Side-chain replacements in a minibinder against a Lactococcus winged helix-turn-helix protein

Our target came from a winged helix-turn-helix domain-containing protein of Lactococcus: MIKRGDEMPKISQSERILQFIKEKGSITRLQAANEIGAFELSARIVELEREGYLFLKEPIKVKNRYGDTVRVVRYSLFGE

Our starting design was a minibinder of 75 residues: MKINAKAFIKFFKKDPENAVDQLVEHALKSGDVESFGYVWLELFEEVSKTDSEEIIKSFISLGDILKAIHIEQNQ

Computed backbone of the complex, before any changes:
Amino acid sequence: MIKRGDEMPKISQSERILQFIKEKGSITRLQAANEIGAFELSARIVELEREGYLFLKEPIKVKNRYGDTVRVVRYSLFGE
Amino acid sequence: MKINAKAFIKFFKKDPENAVDQLVEHALKSGDVESFGYVWLELFEEVSKTDSEEIIKSFISLGDILKAIHIEQNQ
Repeated sequence: MIKRGDEMPKISQSERILQFIKEKGSITRLQAANEIGAFELSARIVELEREGYLFLKEPIKVKNRYGDTVRVVRYSLFGE
Repeated sequence: MKINAKAFIKFFKKDPENAVDQLVEHALKSGDVESFGYVWLELFEEVSKTDSEEIIKSFISLGDILKAIHIEQNQ
């Protein structure tokens, strides 16, 4: 809920992450940083879990923008 | 609770032991193992299509674990 009634609330990073997962199927920390500007994906997932969302957490390997293979967790929505 | 069986089946086929662990963790924390039991039933159709010993073993193990959780939660 908004803190002050005189300001229009912004969509939270947690809400943007949830929208991204619903649209694209999953999210990694690289996508969260690049597509949303969210640099603490795991903390945002914890917040969503506290709201009642369930996630599957798949460890995968992806290429970063430099071509390096990095290990990340891919989060997909399991329950809501 | 609405559970995404399709997402789970996709994950289970790639990494069945990890998928089992995560489903079991969710079932224990939720106190509603019946919602997750429907995922096991949906998984049966995919398991019936494979000769993979790993997939079949993990499917059977998941069923046993969910049964044990159901018994515990209804005491």

The site lay on the target's strands, along Leu54 to Pro59 and Arg74 to Glu80. It offered nonpolar side chains at Leu54, Leu56 and Phe78, opposite charges at Glu58 and Arg74, and backbone groups available for hydrogen bonds. The binder met it with a short strand and three helices. Every structure and outcome here was computed, and none was measured.

The first design changed binder Ile3 to Val and Phe8 to Asn, and the bottom line was far poorer predicted binding than the start. Ile3, on the strand, had rested against target Phe78, while Phe8, on the first helix, had touched target Leu56 and Phe78. Afterward the binder could not be placed with confidence. Losing nonpolar surface was a plausible cause, though neither replacement was tested alone. The start remained the running best.

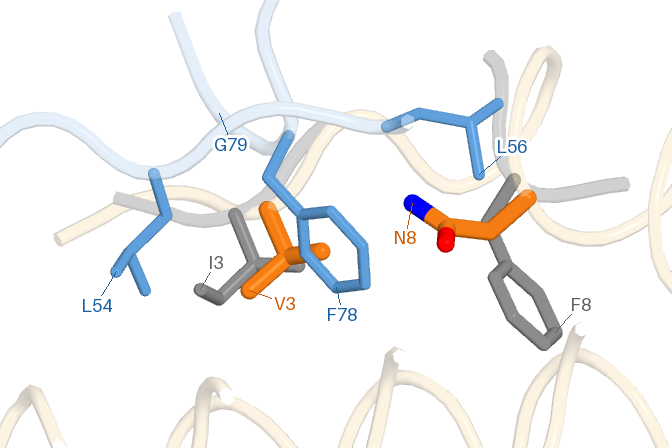
Binder Ile3 to Val and Phe8 to Asn, with old side chains gray, new ones orange, and target Leu54, Leu56, Phe78 and Gly79 blue. Each close-up shows one of several predicted models, with close polar atoms joined by dashes; a bond that most other predictions lack is treated as absent in the text.

When Lys10 to Arg was introduced into the binder's first helix, predicted binding improved. Neither side chain kept a consistent contact with the target, and both were positive, so the contacts did not explain the gain. Arg10 was carried forward.

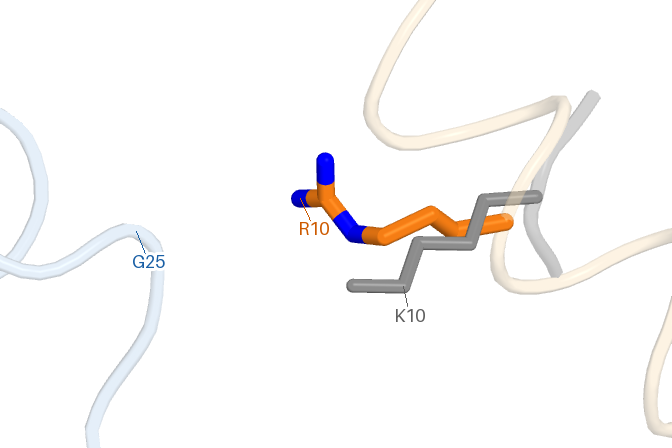
Binder Lys10 to Arg, shown with target Gly25.

Against the running best, Gln22 to Glu likely lost on predicted binding. On the second helix, both side chains lay against target Lys57 and hydrogen-bonded to its backbone. Binder Phe11 and Asn18 even gained contacts with target Lys57 and Pro59, respectively. Perhaps a charged carboxylate cost more to withdraw from water than a neutral amide did.

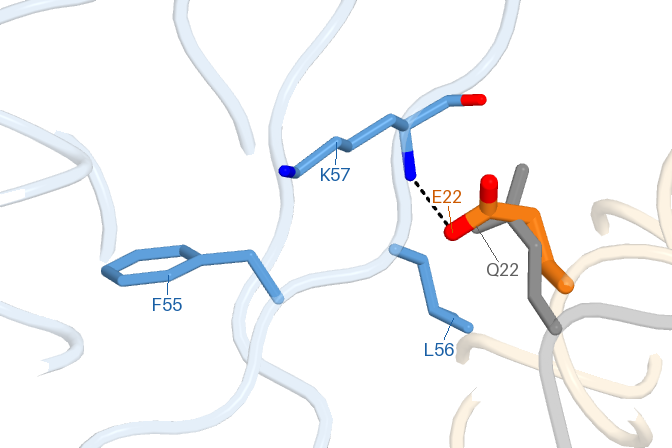
Binder Gln22 to Glu, beside target Phe55, Leu56 and Lys57.

Phe8 to Leu together with Asn18 to Trp in the binder greatly weakened modelled binding. The first took away the aromatic ring against target Leu56 and Phe78, and the second put a bulky ring where asparagine had only grazed target Lys57 and Pro59. No reliable arrangement of the complex emerged, and this design could not separate the two effects.

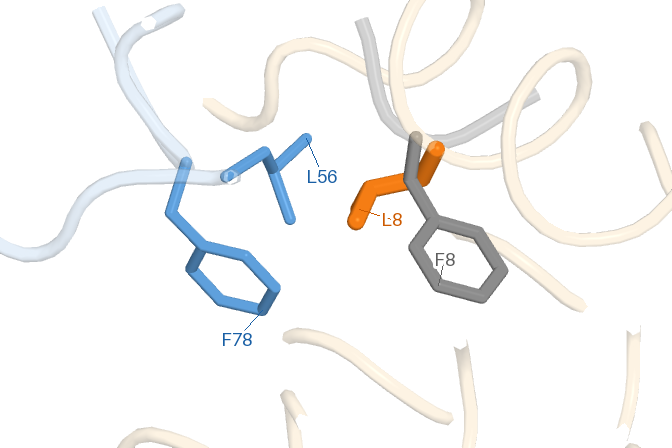
Binder Phe8 to Leu, beside target Leu56 and Phe78.

With Asn4 changed to Leu, the binder was expected to bind far worse. Asn4 had hydrogen-bonded to the backbone of target Leu77 and paired backbone to backbone with Phe78. Leucine touched target Ser76, Leu77 and Phe78 but made neither bond, and binder Met1, Lys2 and Ile3 lost their contacts too. The asparagine seemed to hold the whole strand in position.

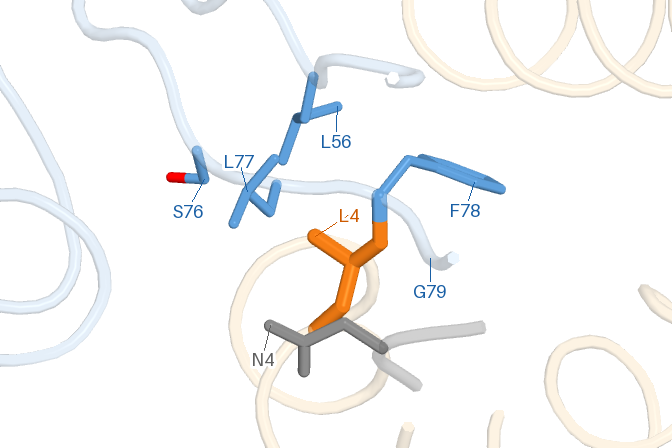
Binder Asn4 to Leu, among target Leu56, Ser76, Leu77, Phe78 and Gly79.

The bottom line on Asn4 to Ile was much poorer predicted binding. Isoleucine lay against target Leu56, Leu77, Phe78 and Gly79, but the same hydrogen bonds and neighboring contacts disappeared, and binder Arg10 came near the like-charged target Arg74. With either shape, nonpolar contact apparently could not substitute for strand pairing.

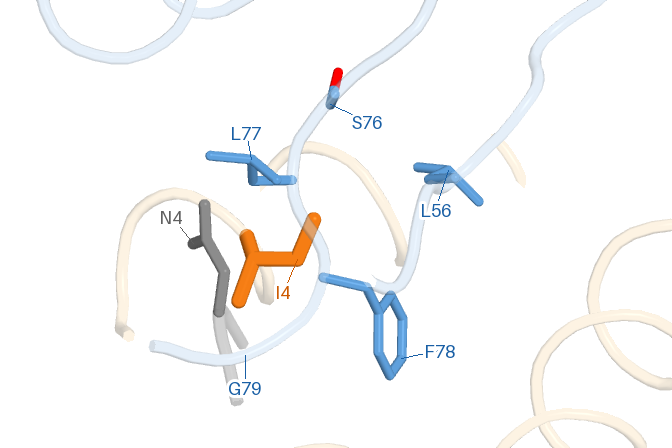
Binder Asn4 to Ile, among target Leu56, Ser76, Leu77, Phe78 and Gly79.

When Lys14 to Ser was introduced into the running best, computed binding improved. The lysine, on the first helix, had held its positive charge near target Arg74. Serine removed that charge and hydrogen-bonded to target Glu58. Binder Arg10 now formed a salt bridge with Glu58 and leaned against Arg74 despite their like charges. The shorter side chain may have both eased repulsion and made room for the arginine. Ser14 joined Arg10 in the running best.

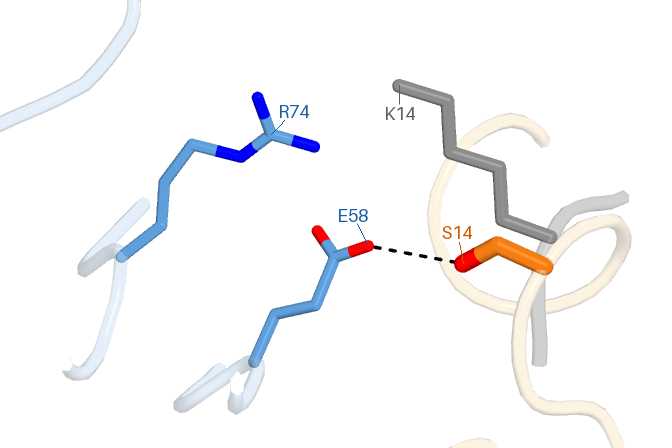
Binder Lys14 to Ser, beside target Glu58 and Arg74.

Against that running best, Met1 to Asn likely lost on predicted binding, and by a wide margin. Methionine, at the tip of the binder chain, had rested on target Leu54, whereas asparagine only brushed target Glu80. A short polar side chain presumably made a poor cover for the leucine.

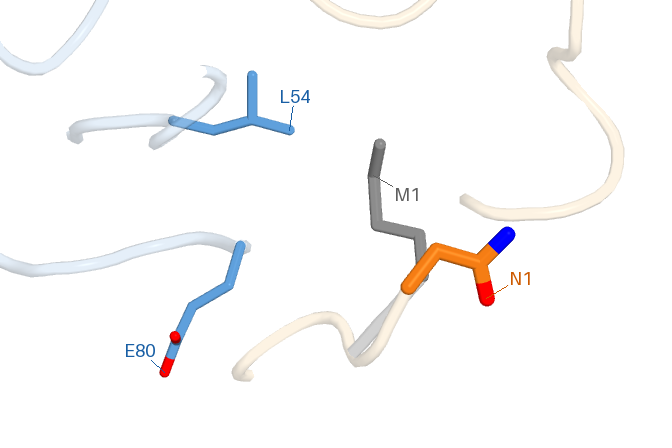
Binder Met1 to Asn, shown with target Leu54 and Glu80.

Phe8 to Trp in the binder weakened predicted binding. Tryptophan still reached target Leu56 and Phe78, but binder Arg10 no longer leaned on target Arg74. The larger ring may have disturbed the seating of the first helix, suggesting that size mattered here as well as aromatic character.

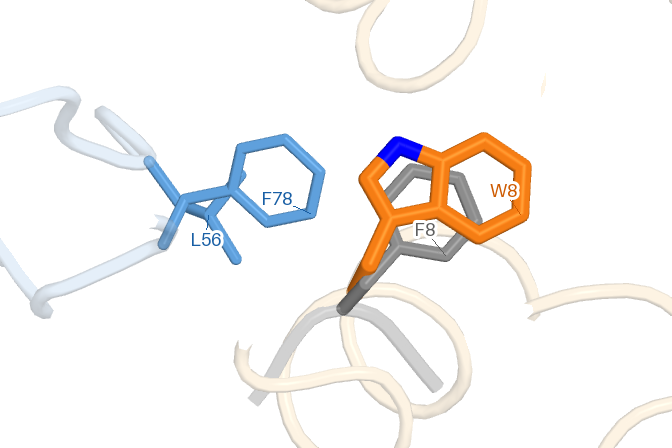
Binder Phe8 to Trp, beside target Leu56 and Phe78.

With Arg10 changed to Val, the binder was expected to bind worse. By this stage the arginine had a salt bridge to target Glu58, a hydrogen bond to Ser76 and contact with Arg74. Valine, short and uncharged, made no lasting contact. Those interactions appeared to be worth more than relief from the nearby positive charge.

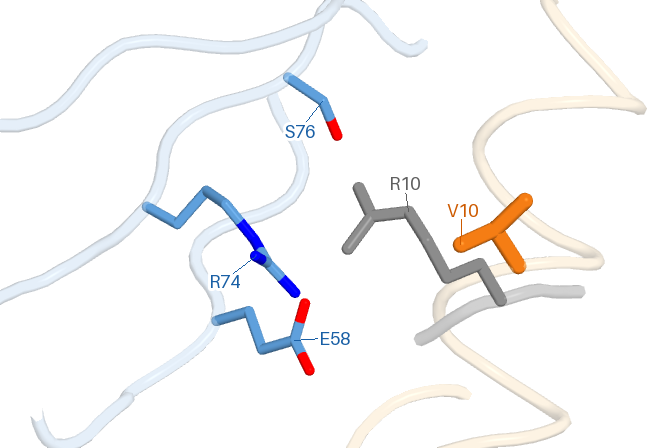
Binder Arg10 to Val, shown with target Glu58, Arg74 and Ser76.

For Lys2 to Arg combined with Phe36 to His, the bottom line was far poorer computed binding. Binder Lys2 had paired with target Glu80 through its backbone, and Phe36, on the third helix, had covered target Leu54 and Phe78. The new complex was too uncertain to read. Since arginine could in principle keep a backbone bond, the more polar histidine was the likelier culprit, but no design isolated it.

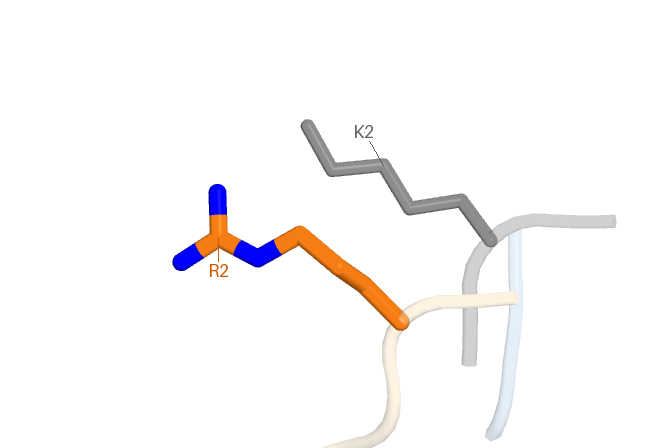
Binder Lys2 to Arg, with no target residue near enough to be drawn.

When Asn18 to Trp was introduced on its own, predicted binding was greatly weakened. Asparagine, on the second helix, had skimmed target Lys57 and Pro59. Tryptophan settled against Pro59, as did binder Phe11, while binder Arg10 stopped resting on target Arg74. The added bulk may have shifted the fit. It might also have accounted for the earlier loss alongside Phe8 to Leu, leaving that leucine's own effect unknown.

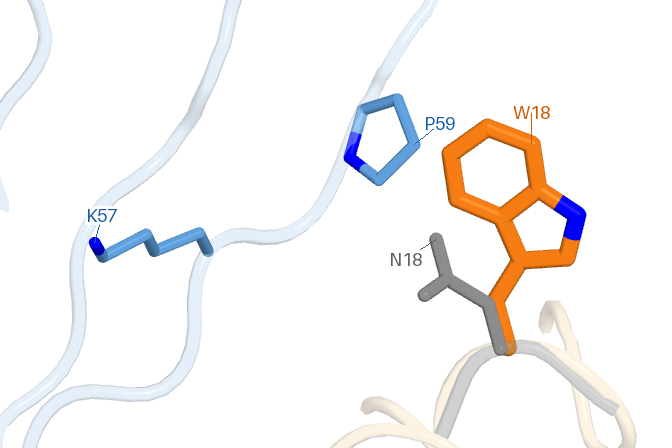
Binder Asn18 to Trp, beside target Lys57 and Pro59.

Against the running best, Ile3 to Gln likely lost heavily on modelled binding. Isoleucine had sat against target Phe78, but glutamine hardly reached even Gly79. The backbone bonds from binder Lys2 and Asn4 to target Glu80 and Phe78 went, along with Met1's contact on target Leu54. Binder Phe11 and Val39 picked up target Pro59 and Phe78, respectively, which apparently could not repay the loss of the strand's nonpolar anchor.

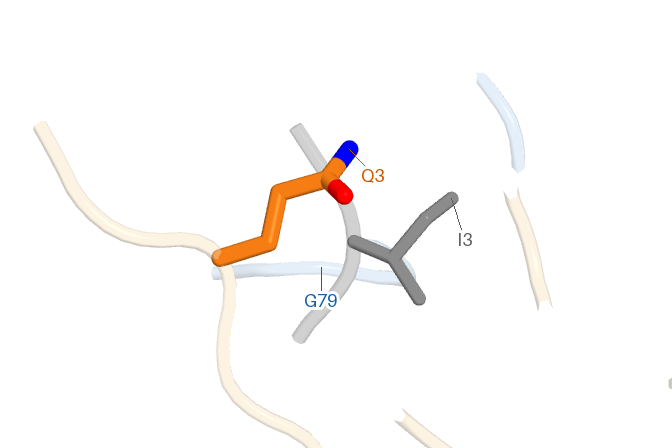
Binder Ile3 to Gln near target Gly79, with the old binder laid onto the new pose.

His26 to Met in the binder left predicted binding about as it was. From the second helix, both side chains covered target Leu54 and Phe78, but methionine gave up the hydrogen bond to the backbone of target Phe55. Binder Asn4 lost its bond to target Leu77, and Arg10 lost both its salt bridge and its unfavorable charge pairing. That relief, with a new contact between binder Val39 and target Phe78, may have balanced the losses. The running best kept His26.

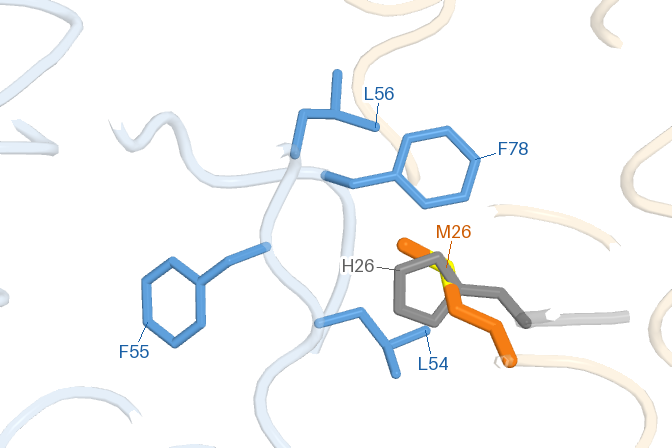
Binder His26 to Met, among target Leu54, Phe55, Leu56 and Phe78.

With Asn18 changed to Asp, the binder was expected to bind worse. Both residues made only glancing contact with target Lys57 and Pro59, so the new negative charge gained no salt bridge. Binder Arg10 again stopped resting on target Arg74, but the local contacts offered little explanation.

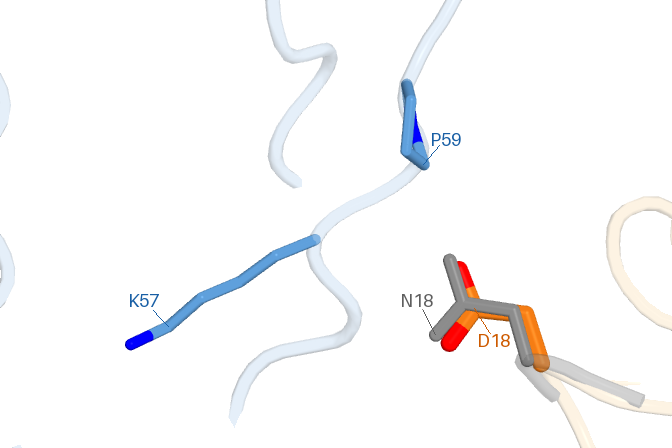
Binder Asn18 to Asp, beside target Lys57 and Pro59.

The bottom line on Phe11 to Asn was much poorer predicted binding. This ring on the first helix had lain across target Leu56 and Glu58, and without it the binder found no dependable placement. A small amide probably could not supply the broad nonpolar surface that this spot called for.

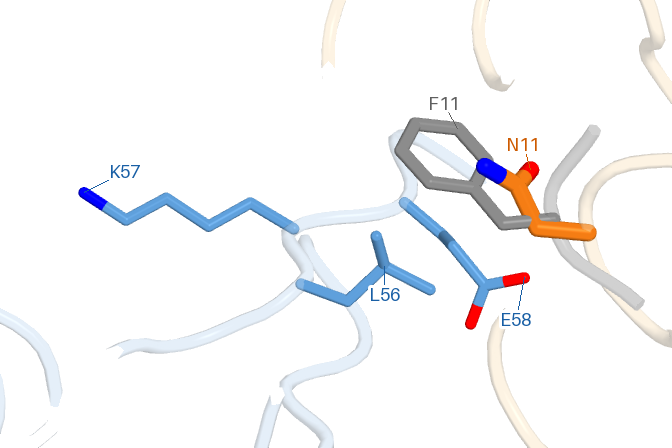
Binder Phe11 to Asn, shown with target Leu56, Lys57 and Glu58.

When Ala7 to Pro and Leu23 to Met were introduced together, predicted binding improved. Alanine, on the first helix, had only skirted target Leu56, Ser76 and Leu77, whereas proline sat against Leu56. On the second helix, methionine kept leucine's contact with target Phe78. The proline ring may have filled a gap, or the flexible methionine may have fitted better, but the credit belonged to the pair. Both were carried forward.

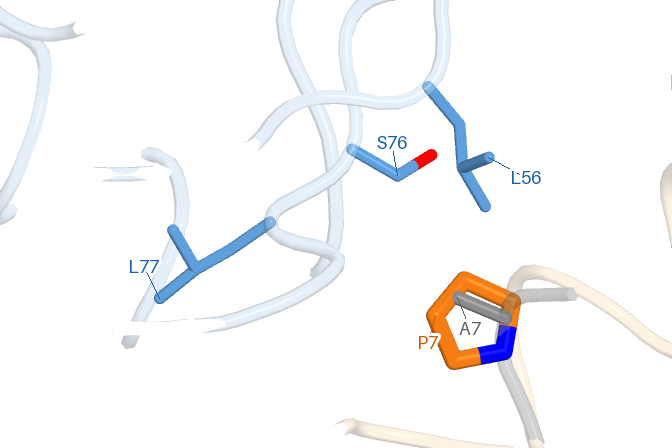
Binder Ala7 to Pro, beside target Leu56, Ser76 and Leu77.

Against this running best, Gln22 to Leu likely lost a great deal of predicted binding. Leucine's side chain could not reproduce glutamine's hydrogen bond to the backbone of target Lys57, and the binder's position became uncertain. Together with the glutamate result, this suggested a preference for a polar but neutral side chain.

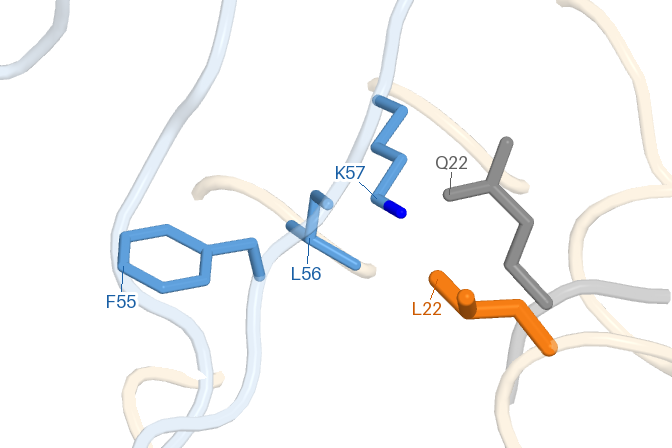
Binder Gln22 to Leu, shown with target Phe55, Leu56 and Lys57.

Ile3 to Trp in the binder sharply weakened computed binding. Tryptophan kept the contact with target Phe78 and added Leu54 and Gly79, while binder Met1 reached target Gly79 and Glu80. Binder Phe36, however, lost its contact with Leu54. The large ring seemed to compete with its own neighbor for the same surface.

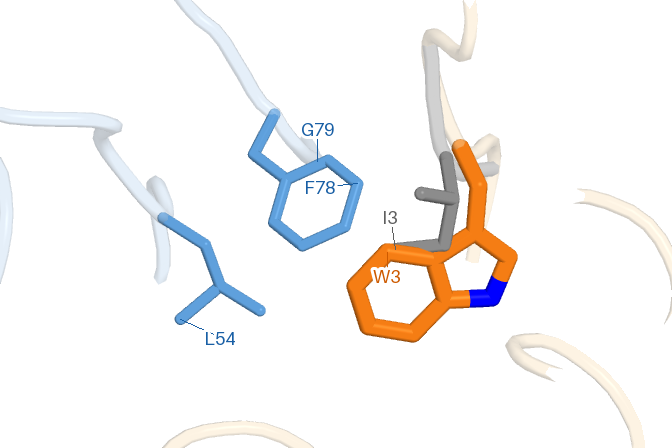
Binder Ile3 to Trp, among target Leu54, Phe78 and Gly79.

The best design overall carried Ala7 to Pro, Lys10 to Arg, Lys14 to Ser and Leu23 to Met. It ranked far above the start in predicted binding, and its interface was modelled with confidence. Its sequence was: MKINAKPFIRFFKSDPENAVDQMVEHALKSGDVESFGYVWLELFEEVSKTDSEEIIKSFISLGDILKAIHIEQNQ

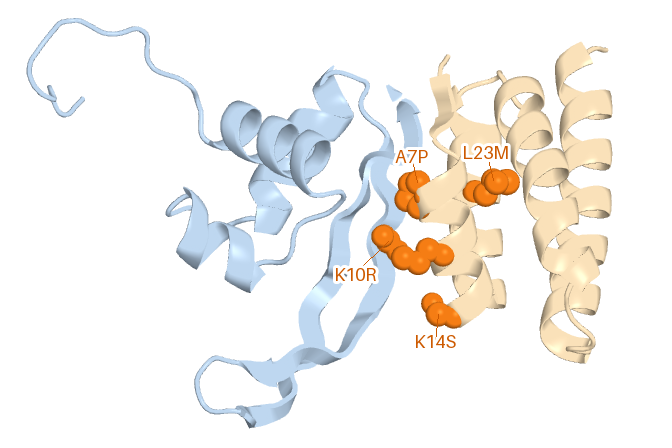
The whole final complex, with the target pale blue, the binder pale orange, and side chains that differ from the start as orange spheres.

So what did this target want from a binder? The predictions favored a well-fitted nonpolar cover over target Leu54, Leu56 and Phe78. That meant a medium-sized branched residue at binder Ile3 and phenyl rings at Phe8, Phe11 and Phe36, supported by the pair Pro7 and Met23. Position 26 accepted histidine or methionine. Met1 was preferred to asparagine, although its contact with target Leu54 did not persist in the final design.

Around that cover, the predictions favored neutral amides at binder Asn4 and Gln22 for hydrogen bonds to the target's backbone, with the binder's strand paired to target Phe78 and Glu80. Facing target Glu58 and Arg74, they favored a long positive side chain at Arg10 and a small polar one at Ser14.

They argued against polar residues in place of the nonpolar anchors, nonpolar residues at binder positions 4 and 22, negative charge at 18 and 22, and tryptophan at 3, 8 and 18. Several designs gained contacts and still ranked lower, so the predictions favored side chains that fitted while leaving the strand pairing and their neighbors' contacts intact.